A nanobody against a DUF6881 protein from Komagataeibacter

The surface our nanobody covers is a stretch of β-strands, largely hydrophobic and aromatic, bordered by a helix and by loops rich in aspartate and glutamate. It belongs to a DUF6881 domain-containing protein from Komagataeibacter, and our sequence may be just one domain of that protein.

Target: MFYLKCLWKHDFGSEQPNVIYCEFDGERTELRKIELYENGQYGVATGTVSTGDTHLADIAVPPLEAINQDPEFEAREITAAEFEGIWQACQP

Starting nanobody: QVKLEESGGGLVQAGGSLRLSCAASGRISSIRSMGWFRQTPGKERELVAAIYLRNGRTHYADSVKGRFTISRDNAKSTVYLQMNSLKPEDTAVYYCAARLRSYGQYYWGPGTQVTVSS

A model of the two together, with the target as the first chain:
């Protein structure tokens, strides 16, 4: 399993997420996603769950270097422990 | 997910005009921007024009500035590319693209041929 954290730098305030977390497999298929908004709201997605506007894409996660070529994004690899910590905090 | 459907391509004489359309369906809320890329055989796809769906901000390749205009109709989830003063070097397959809001993944349309004869 692989995990990323992506900052999205935009001027849309709380209408769009500003932090995205993703769990993906060796084929770069999204398995779980978390989108955080600056007002403290969030959305989550799995293969069977989708809250708010948060959905898994059916296309591969781009390489980190490709994501980071866009100045609106800042992405890095994270640990499973970091992802799971955020995931558990977003569960009811 | 997102599906893109292009129309409006074809054959036109140099100096003429064409208007491309691209309709998006599926999870429209996941789309940050839409636009067109074009590709000639043996070359990489190049960005032609793009528009942000929420605020309408546009971007154009230098080779098309002043001749092409991208616009949107958010009620129909459709973007348009008005191509004026067409030149033979504009001949290419034009691909509609939708760029997602998360980390910028692309959905691609099937492409439409634009041929500009001299």
């Amino acid at each position: 399993m692989f995990y990323l954290k992506c900052l999205w730098k935009h001027d849309f305030g709380s209408e769009q997420p500003n932090v995205i977390y993703c769990e993906f497999d060796g084929e770069r298929t999204e398995l779980r996603k978390i989108e955080l908004y600056e007002n403290g709201q969030y959305g989550v997605a799995t293969g069977t769950v989708s809250t708010g506007d948060t959905h898994l894409a059916d296309i591969a996660v781009p390489p980190l270097e490709a994501i980071n070529q866009d100045p609106e994004f800042e992405a890095r690899e994270i640990t499973a422990a970091e992802f799971e910590g955020i995931w558990q905090a977003c569960q009811p | 997910q997102v599906k893109l459907e292009e129309s409006g391509g074809g054959l036109v004489q140099a100096g003429g005009s064409l208007r491309l359309s691209c309709a998006a369906s599926g999870r429209i809320s996941s789309i940050r921007s839409m636009g067109w890329f074009r590709q000639t055989p043996g070359k990489e796809r190049e960005l032609v024009a793009a528009i942000y769906l929420r605020n309408g901000r546009t971007h154009y390749a230098d080779s098309v500035k002043g001749r092409f205009t991208i616009s949107r109709d958010n009620a129909k989830s459709t973007v348009y590319l008005q191509m004026n003063s067409l030149k033979p070097e504009d001949t290419a397959v034009y691909y509609c693209a939708a760029r997602l809001r998360s980390y910028g993944q692309y959905y691609w349309g099937p492409g439409t041929q634009v041929t500009v004869s001299s």

Every structure here, and every verdict on whether binding rises, falls or holds, comes from computation rather than measurement. Numbering runs sequentially along each chain and follows no antibody scheme. All mutations are in the nanobody, and each design is made from and compared with the template, the best design so far.

1. What does Arg27→Leu do in CDR1? It is predicted to be neutral. Arginine rests against the target's His55, and so does leucine, which suggests that this contact needs no positive charge. The starting sequence remains the template.

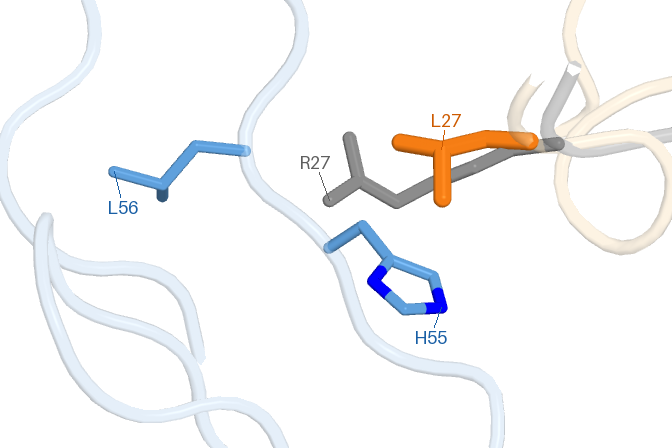
Arg27→Leu beside target His55 and Leu56, with the old side chain gray, the new one orange and target residues blue, as in every close-up. Dashes in these pictures mark polar contacts in a single prediction; a bond that most other predictions lack is treated as absent in the text.

2. How about Tyr52→Asn in CDR2, with Tyr103→Gly and Gln105→Leu in CDR3? Computed binding goes down sharply. In the template, Tyr52 hydrogen-bonds to target Glu72, Tyr103 fills a hydrophobic pocket, and Gln105 hydrogen-bonds to target Glu30 and the backbone of Ile59 and Ala60. The variant has no reliable bound model, so we can see what is put at risk but not which change matters most.

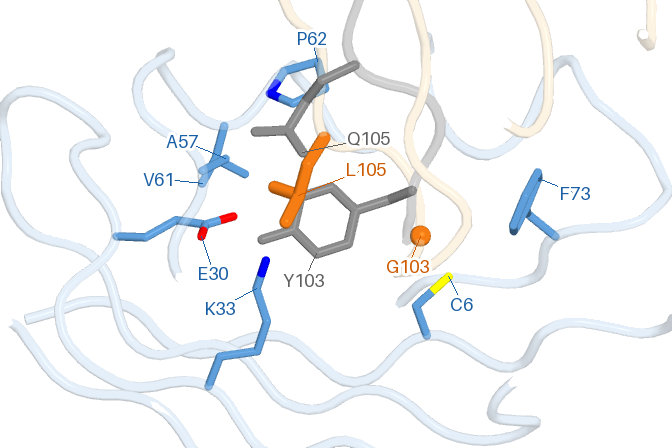
Tyr103→Gly and Gln105→Leu, with target Cys6, Glu30, Val61 and Pro62 among the residues drawn.

3. Suppose we make only Tyr103→Arg? The prediction is strongly deleterious. The tyrosine lies among the target's Leu4, Cys6, Ile20, Cys22, Val61, Pro62 and Ile67, and hydrogen-bonds to Glu30. Arginine cannot be placed with confidence, but a flexible, charged side chain is presumably a poor substitute for a ring in such oily surroundings, even with a glutamate nearby.

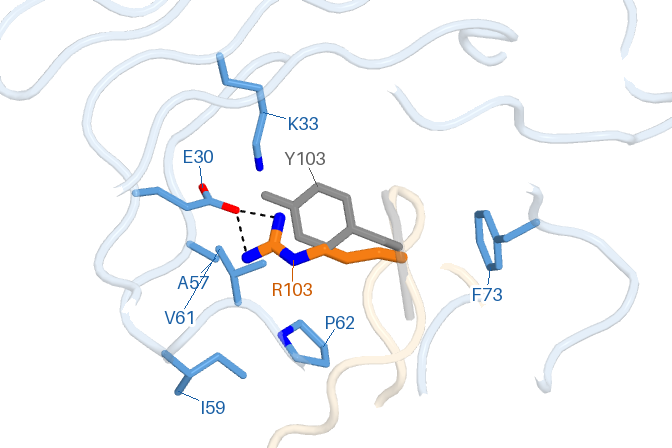
Tyr103→Arg near target Glu30, Val61, Pro62 and Phe73.

4. What follows from Arg27→Lys, Tyr52→Ser and Gly104→Lys together? Computed binding goes down, and the pose becomes uncertain. Lysine is a conservative replacement beside target His55, but serine is probably too short to reach Glu72, and Gly104, which only grazes target Phe73, acquires a long side chain. We cannot separate these effects.

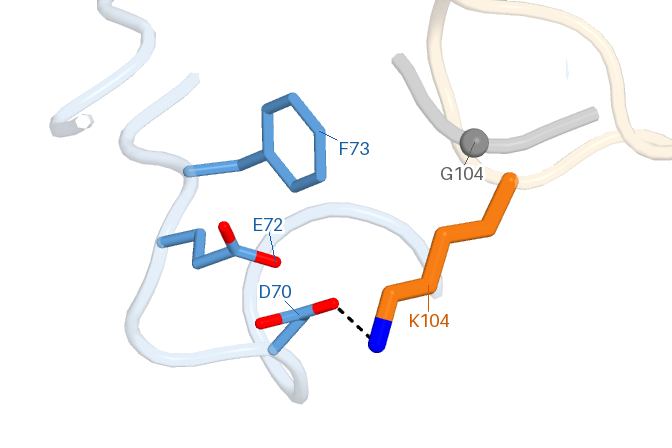
Gly104→Lys near target Asp70, Glu72 and Phe73.

5. And Gln105→Trp by itself? This is predicted to be deleterious. Glutamine lies against target Pro62 while its amide bonds to Glu30 and the backbone of Ile59 and Ala60. No dependable pose emerges for tryptophan, whose bulky ring probably cannot reproduce that polar fit.

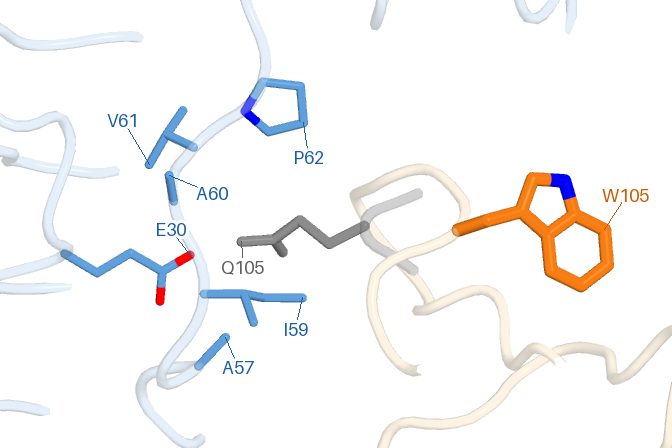
Gln105→Trp laid onto the template's pose, near target Glu30, Ile59, Ala60 and Pro62.

6. Where do Arg54→Ala, Arg101→Tyr and Gln105→Ile take us? Computed binding falls. Arg54 in CDR2 forms a salt bridge with target Glu15. Arg101 in CDR3 forms one with Glu35, hydrogen-bonds to Tyr37 and the Asp53 backbone, and leans on Trp8 and Pro17. Removing these charges and the Gln105 amide plausibly costs too much polar contact, though the variant gives no trustworthy complex to inspect.

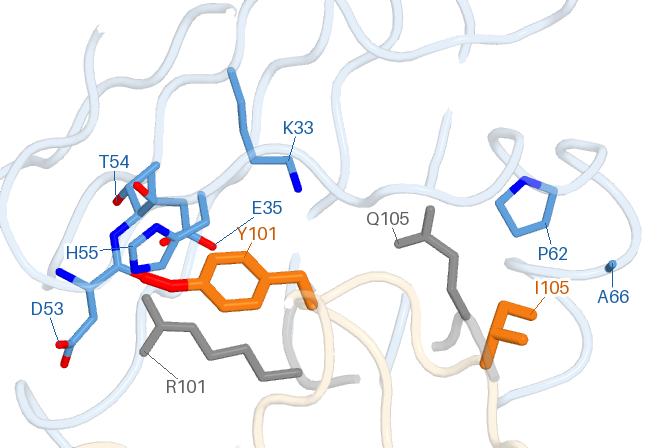
Arg101→Tyr and Gln105→Ile, with target Glu35, Asp53 and Pro62 among their neighbors.

7. What of Ser102→Pro, Tyr103→Ile and Gln105→Leu, all in CDR3? The set is predicted to be severely deleterious, and its placement is unresolved. Proline lacks the hydroxyl that Ser102 offers target Glu35, and it constrains the backbone. Isoleucine is hydrophobic but smaller than the ring it replaces, and leucine has no amide. Any of these could contribute.

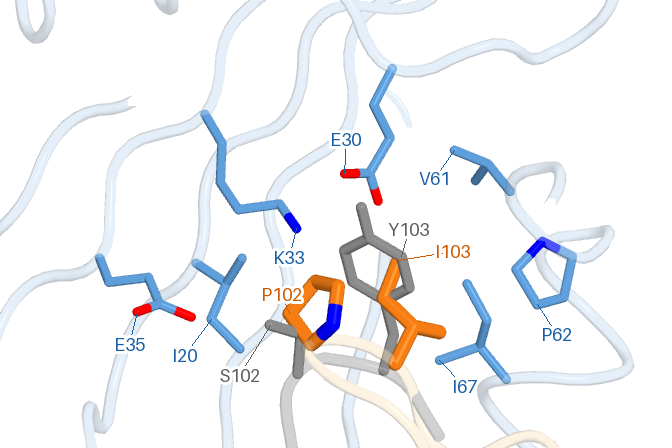
Ser102→Pro and Tyr103→Ile near target Ile20, Glu30, Glu35, Val61 and Ile67.

8. How does the loop respond to Leu100→Phe, Ser102→Glu and Tyr106→Arg? Computed binding goes down. Leu100 and Tyr106 only brush target Ile59, so they have little direct contact to lose. Glutamate at 102 would put a negative charge where serine bonds to target Glu35, but without a reliable pose, repulsion is only a guess.

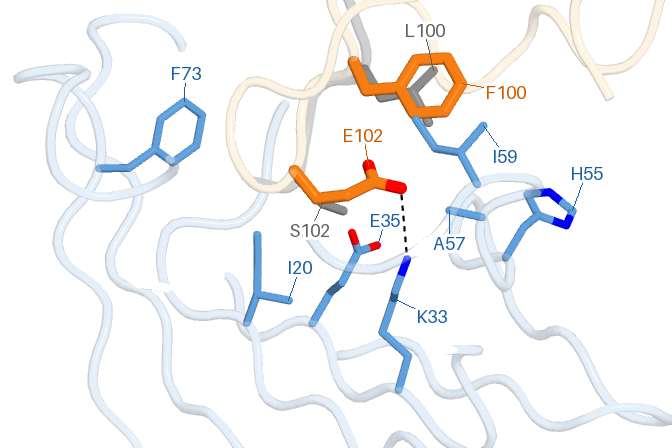
Leu100→Phe and Ser102→Glu near target Lys33, Glu35, Ala57 and Ile59.

9. Now what about Leu100→Tyr, Ser102→Ala and Tyr103→Thr? Together they are predicted to be deleterious, again with no settled pose. Position 100 grows at the margin, alanine cannot bond to target Glu35, and threonine would leave much of the pocket empty. That last change fits the pattern at 103, although it is not isolated here.

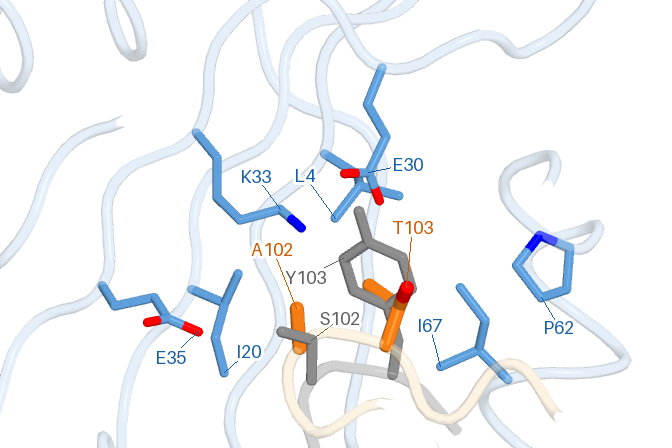
Ser102→Ala and Tyr103→Thr near target Leu4, Ile20, Glu35 and Ile67.

10. What happens with Tyr52→Leu alone? Computed binding drops. Tyrosine's hydroxyl bonds to target Glu72, and leucine has nothing polar to offer. The new arrangement is uncertain, but we may infer that this spot suits a long side chain with a hydrogen-bond donor.

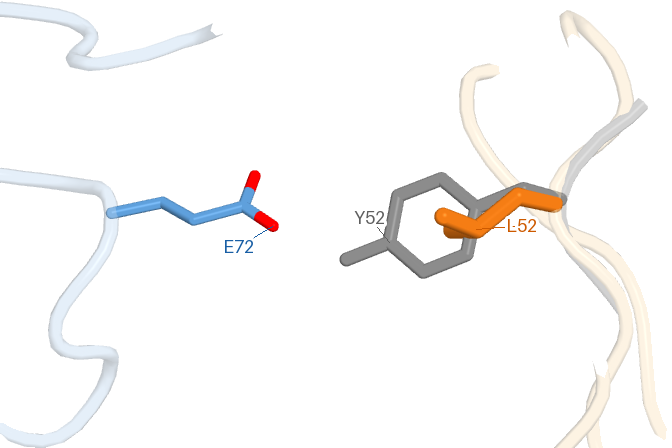
Tyr52→Leu laid onto the template's pose, beside target Glu72.

11. What do Ser29→Asn and Arg32→Tyr in CDR1 do alongside Arg54→Tyr? They are predicted to be beneficial. Position 32 gives up salt bridges to target Asp70 and Glu72, keeps its contact with Trp8, and exchanges Phe73 for Phe12. Tyr54 also settles on Phe12, leaving Glu15 and Gln16, while Asn29 only skims Asp53 and His55. Aromatic packing seems to outweigh the lost charge pairs, though no single mutation can claim the gain. This becomes the template.

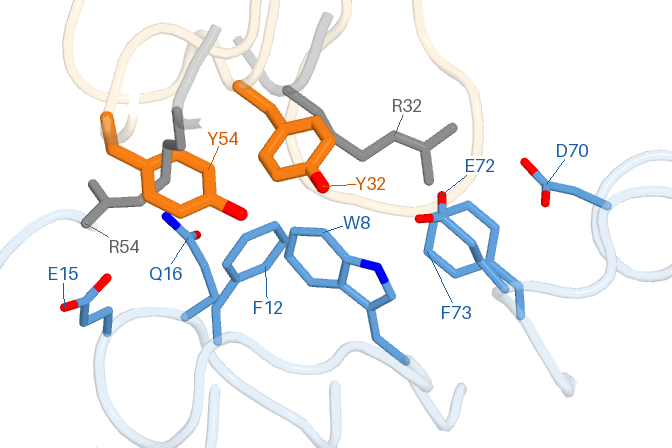
Arg32→Tyr and Arg54→Tyr with target Trp8, Phe12, Glu15, Asp70 and Glu72.

12. On that template, how do Ile31→Val, Ser102→Asp and Gly104→Arg fare? Computed binding goes down. Position 31 has no steady contact before or after. Asp102 trades serine's hydrogen bond to target Glu35 for a salt bridge with Lys33, but sits close to Glu35's like charge. Arg104 pairs with target Asp70 and lies on Phe73, while Gln105 loses its packing on Ile59. Repulsion or the loss of a flexible glycine may offset the new salt bridges. We keep the template.

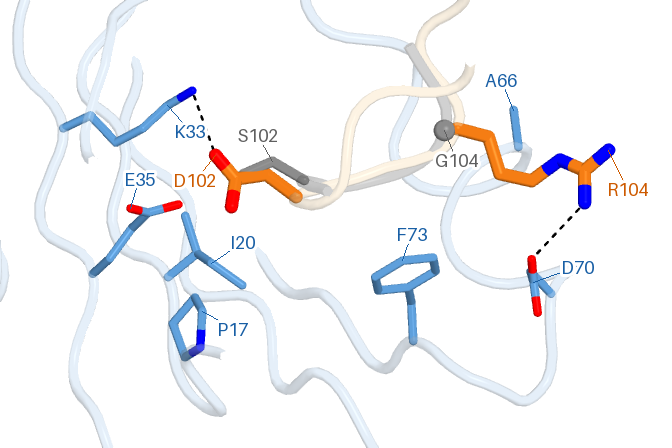
Ser102→Asp and Gly104→Arg with target Lys33, Glu35, Asp70 and Phe73.

13. What if we revert with Asn29→Ser and Tyr54→Arg, and add Leu100→Asp? The predicted effect is neutral. Ser29 skims the same residues as asparagine, Arg54 touches target Phe12 and regains Glu15, and Asp100 makes no lasting contact. Ser102 switches from target Glu35 to Lys33, and Gln105 loses its bonds to Glu30 and the Ile59 backbone. This hints that Tyr32, still present, matters most in design 11, though offsetting effects are possible. The template is unchanged.

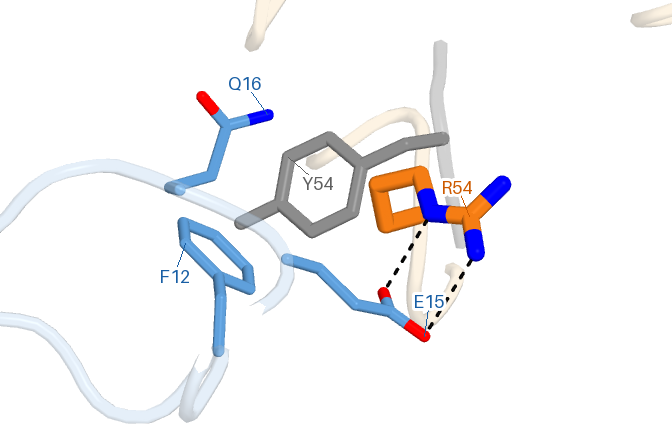
Tyr54→Arg with target Phe12, Glu15 and Gln16.

14. What comes of Tyr52→Leu, Leu100→Phe and Tyr107→Asp? Computed binding goes down steeply, with no credible pose. In this template Tyr52 has no steady contact and Leu100 very little, whereas Tyr107 in CDR3 hydrogen-bonds to target Asp58 and packs against it and Ile59. Replacing that ring with an acid facing another acid is a likely culprit, but not a proven one.

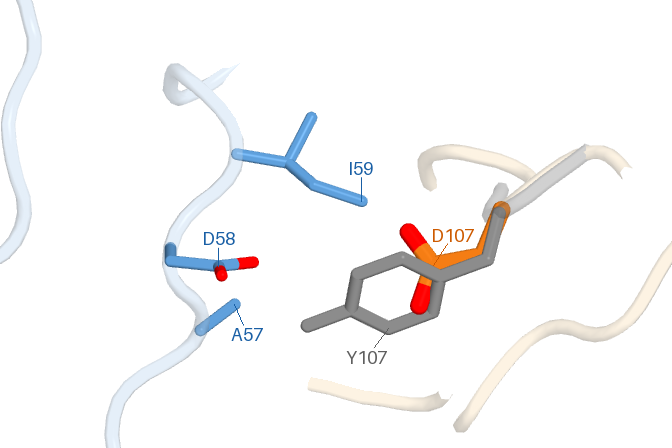
Tyr107→Asp laid onto the template's pose, near target Ala57, Asp58 and Ile59.

15. And Ser33→Ile in CDR1? It is predicted to be deleterious. Neither residue touches the target consistently, so the contacts do not explain the result. A branched side chain may disturb the nanobody's own loops.

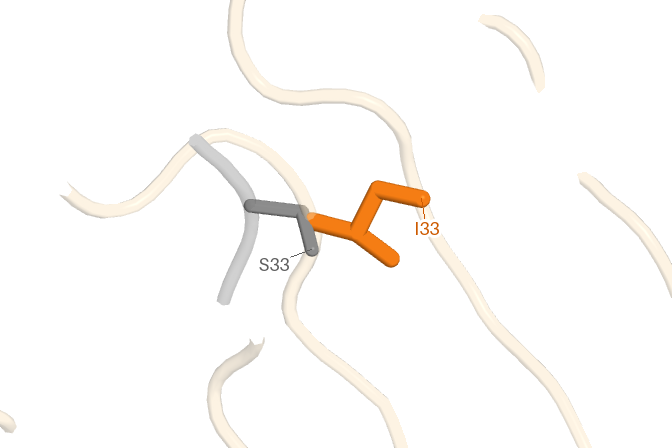
Ser33→Ile, with no target residue close enough to be drawn.

16. What does Arg101→Met do alone? Computed binding declines. Methionine might still pack against target Trp8 and Pro17, but it cannot replace the salt bridge to Glu35 or the hydrogen bonds to Tyr37 and the Asp53 backbone. The pose is uncertain, yet as in design 6, the charged tip appears important.

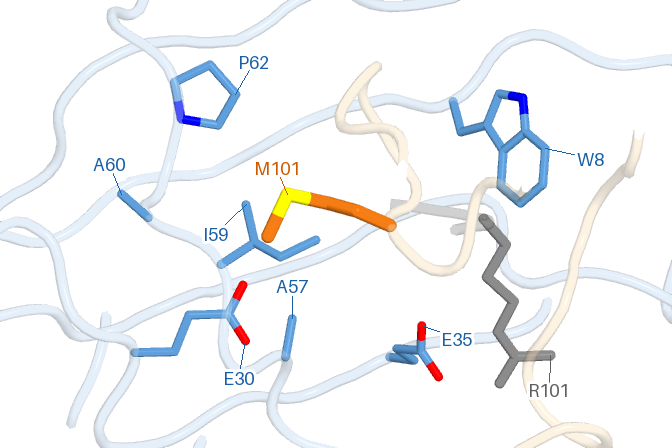
Arg101→Met laid onto the template's pose, with target Trp8 and Glu35 among the residues drawn.

17. How do Ser30→Tyr, Tyr52→Arg and Leu100→Ile work out? Computed binding goes up. Serine in CDR1 hardly reaches target His55, while Tyr30 packs on it and bonds to its backbone. Position 52 goes from no steady contact to salt bridges with target Asp11 and Glu72 and packing on Phe12. Ile100 stays peripheral. The nanobody's Asn29, Tyr54 and Asn55 gain hydrogen bonds, while Gln105 loses some and Arg99 parts from target Glu72. The longer reach at 30 and 52 is the likely benefit, though neither is tested alone. All three mutations enter the template.

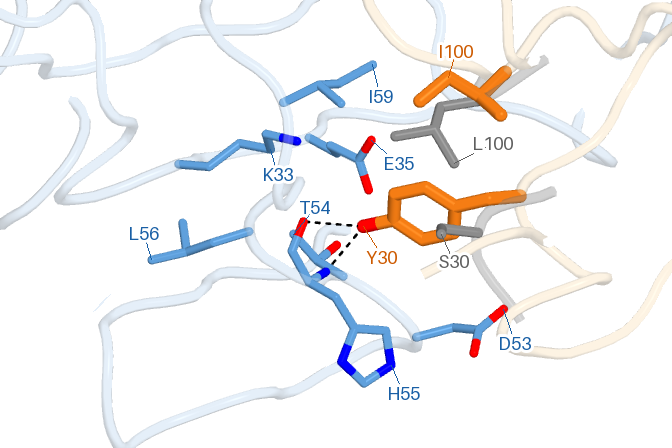
Ser30→Tyr and Leu100→Ile near target Glu35, His55, Leu56 and Ile59.

18. What does Ser102→Asp do by itself on this template? It is predicted to be beneficial, and we keep it. Serine's contacts with target Ile20 and Glu35 give way to a salt bridge with Lys33, although Glu30's like charge is close. The nanobody's Arg27 and Asn29 gain hydrogen bonds involving the backbone, while Tyr103 loses contact with target Glu30 and Val61. The same salt bridge forms in design 12, so its value probably depends on the accompanying residues.

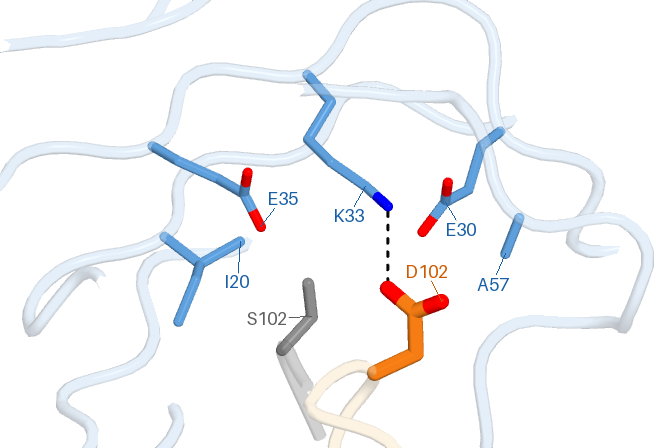
Ser102→Asp with target Ile20, Glu30, Lys33 and Glu35.

Design 18 is the best overall, with a confidently modelled interface and predicted binding far above the start. It carries Ser29→Asn, Ser30→Tyr, Arg32→Tyr, Tyr52→Arg, Arg54→Tyr, Leu100→Ile and Ser102→Asp.

Final nanobody: QVKLEESGGGLVQAGGSLRLSCAASGRINYIYSMGWFRQTPGKERELVAAIRLYNGRTHYADSVKGRFTISRDNAKSTVYLQMNSLKPEDTAVYYCAARIRDYGQYYWGPGTQVTVSS

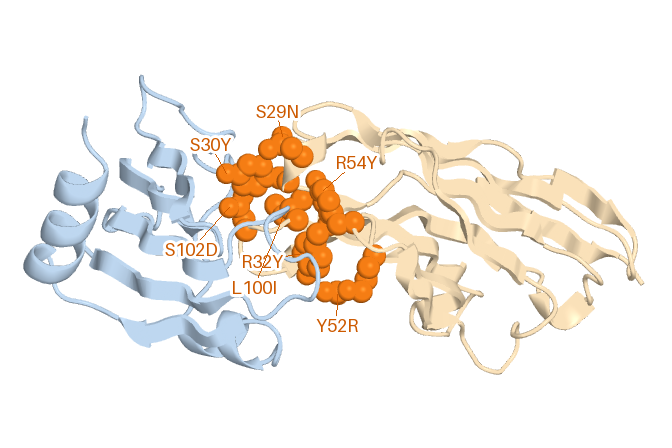
The whole final complex, with the target pale blue, the nanobody pale orange and the side chains that differ from the start as orange spheres.

So what does this target want? The predictions favor a CDR3 with tyrosine at 103, in the pocket formed by target Leu4, Cys6, Pro62 and Ile67, and arginine at 101, paired with Glu35. They favor keeping Gln105 against target Ile59 and Pro62, and Tyr107 against Asp58 and Ile59. Aspartate at 102 can engage target Lys33, though its benefit appears to depend on context.

In the other loops, on the evidence of combined mutations, they favor tyrosine at 32 against target Trp8 and Phe12, tyrosine at 30 against His55, and arginine at 52 between Asp11 and Glu72. Positions 27, 29, 54 and 100 look more tolerant.

The predictions argue against arginine at 103, an uncharged residue at 101, tryptophan at 105, leucine at 52 and isoleucine at 33. Less certainly, since these come only in combinations, they discourage shrinking 103, replacing Gly104 with a long basic residue and putting an acid at 107. Acidic as this surface is, the models favor positive charge at particular sites, with aromatic rings covering its hydrophobic patches.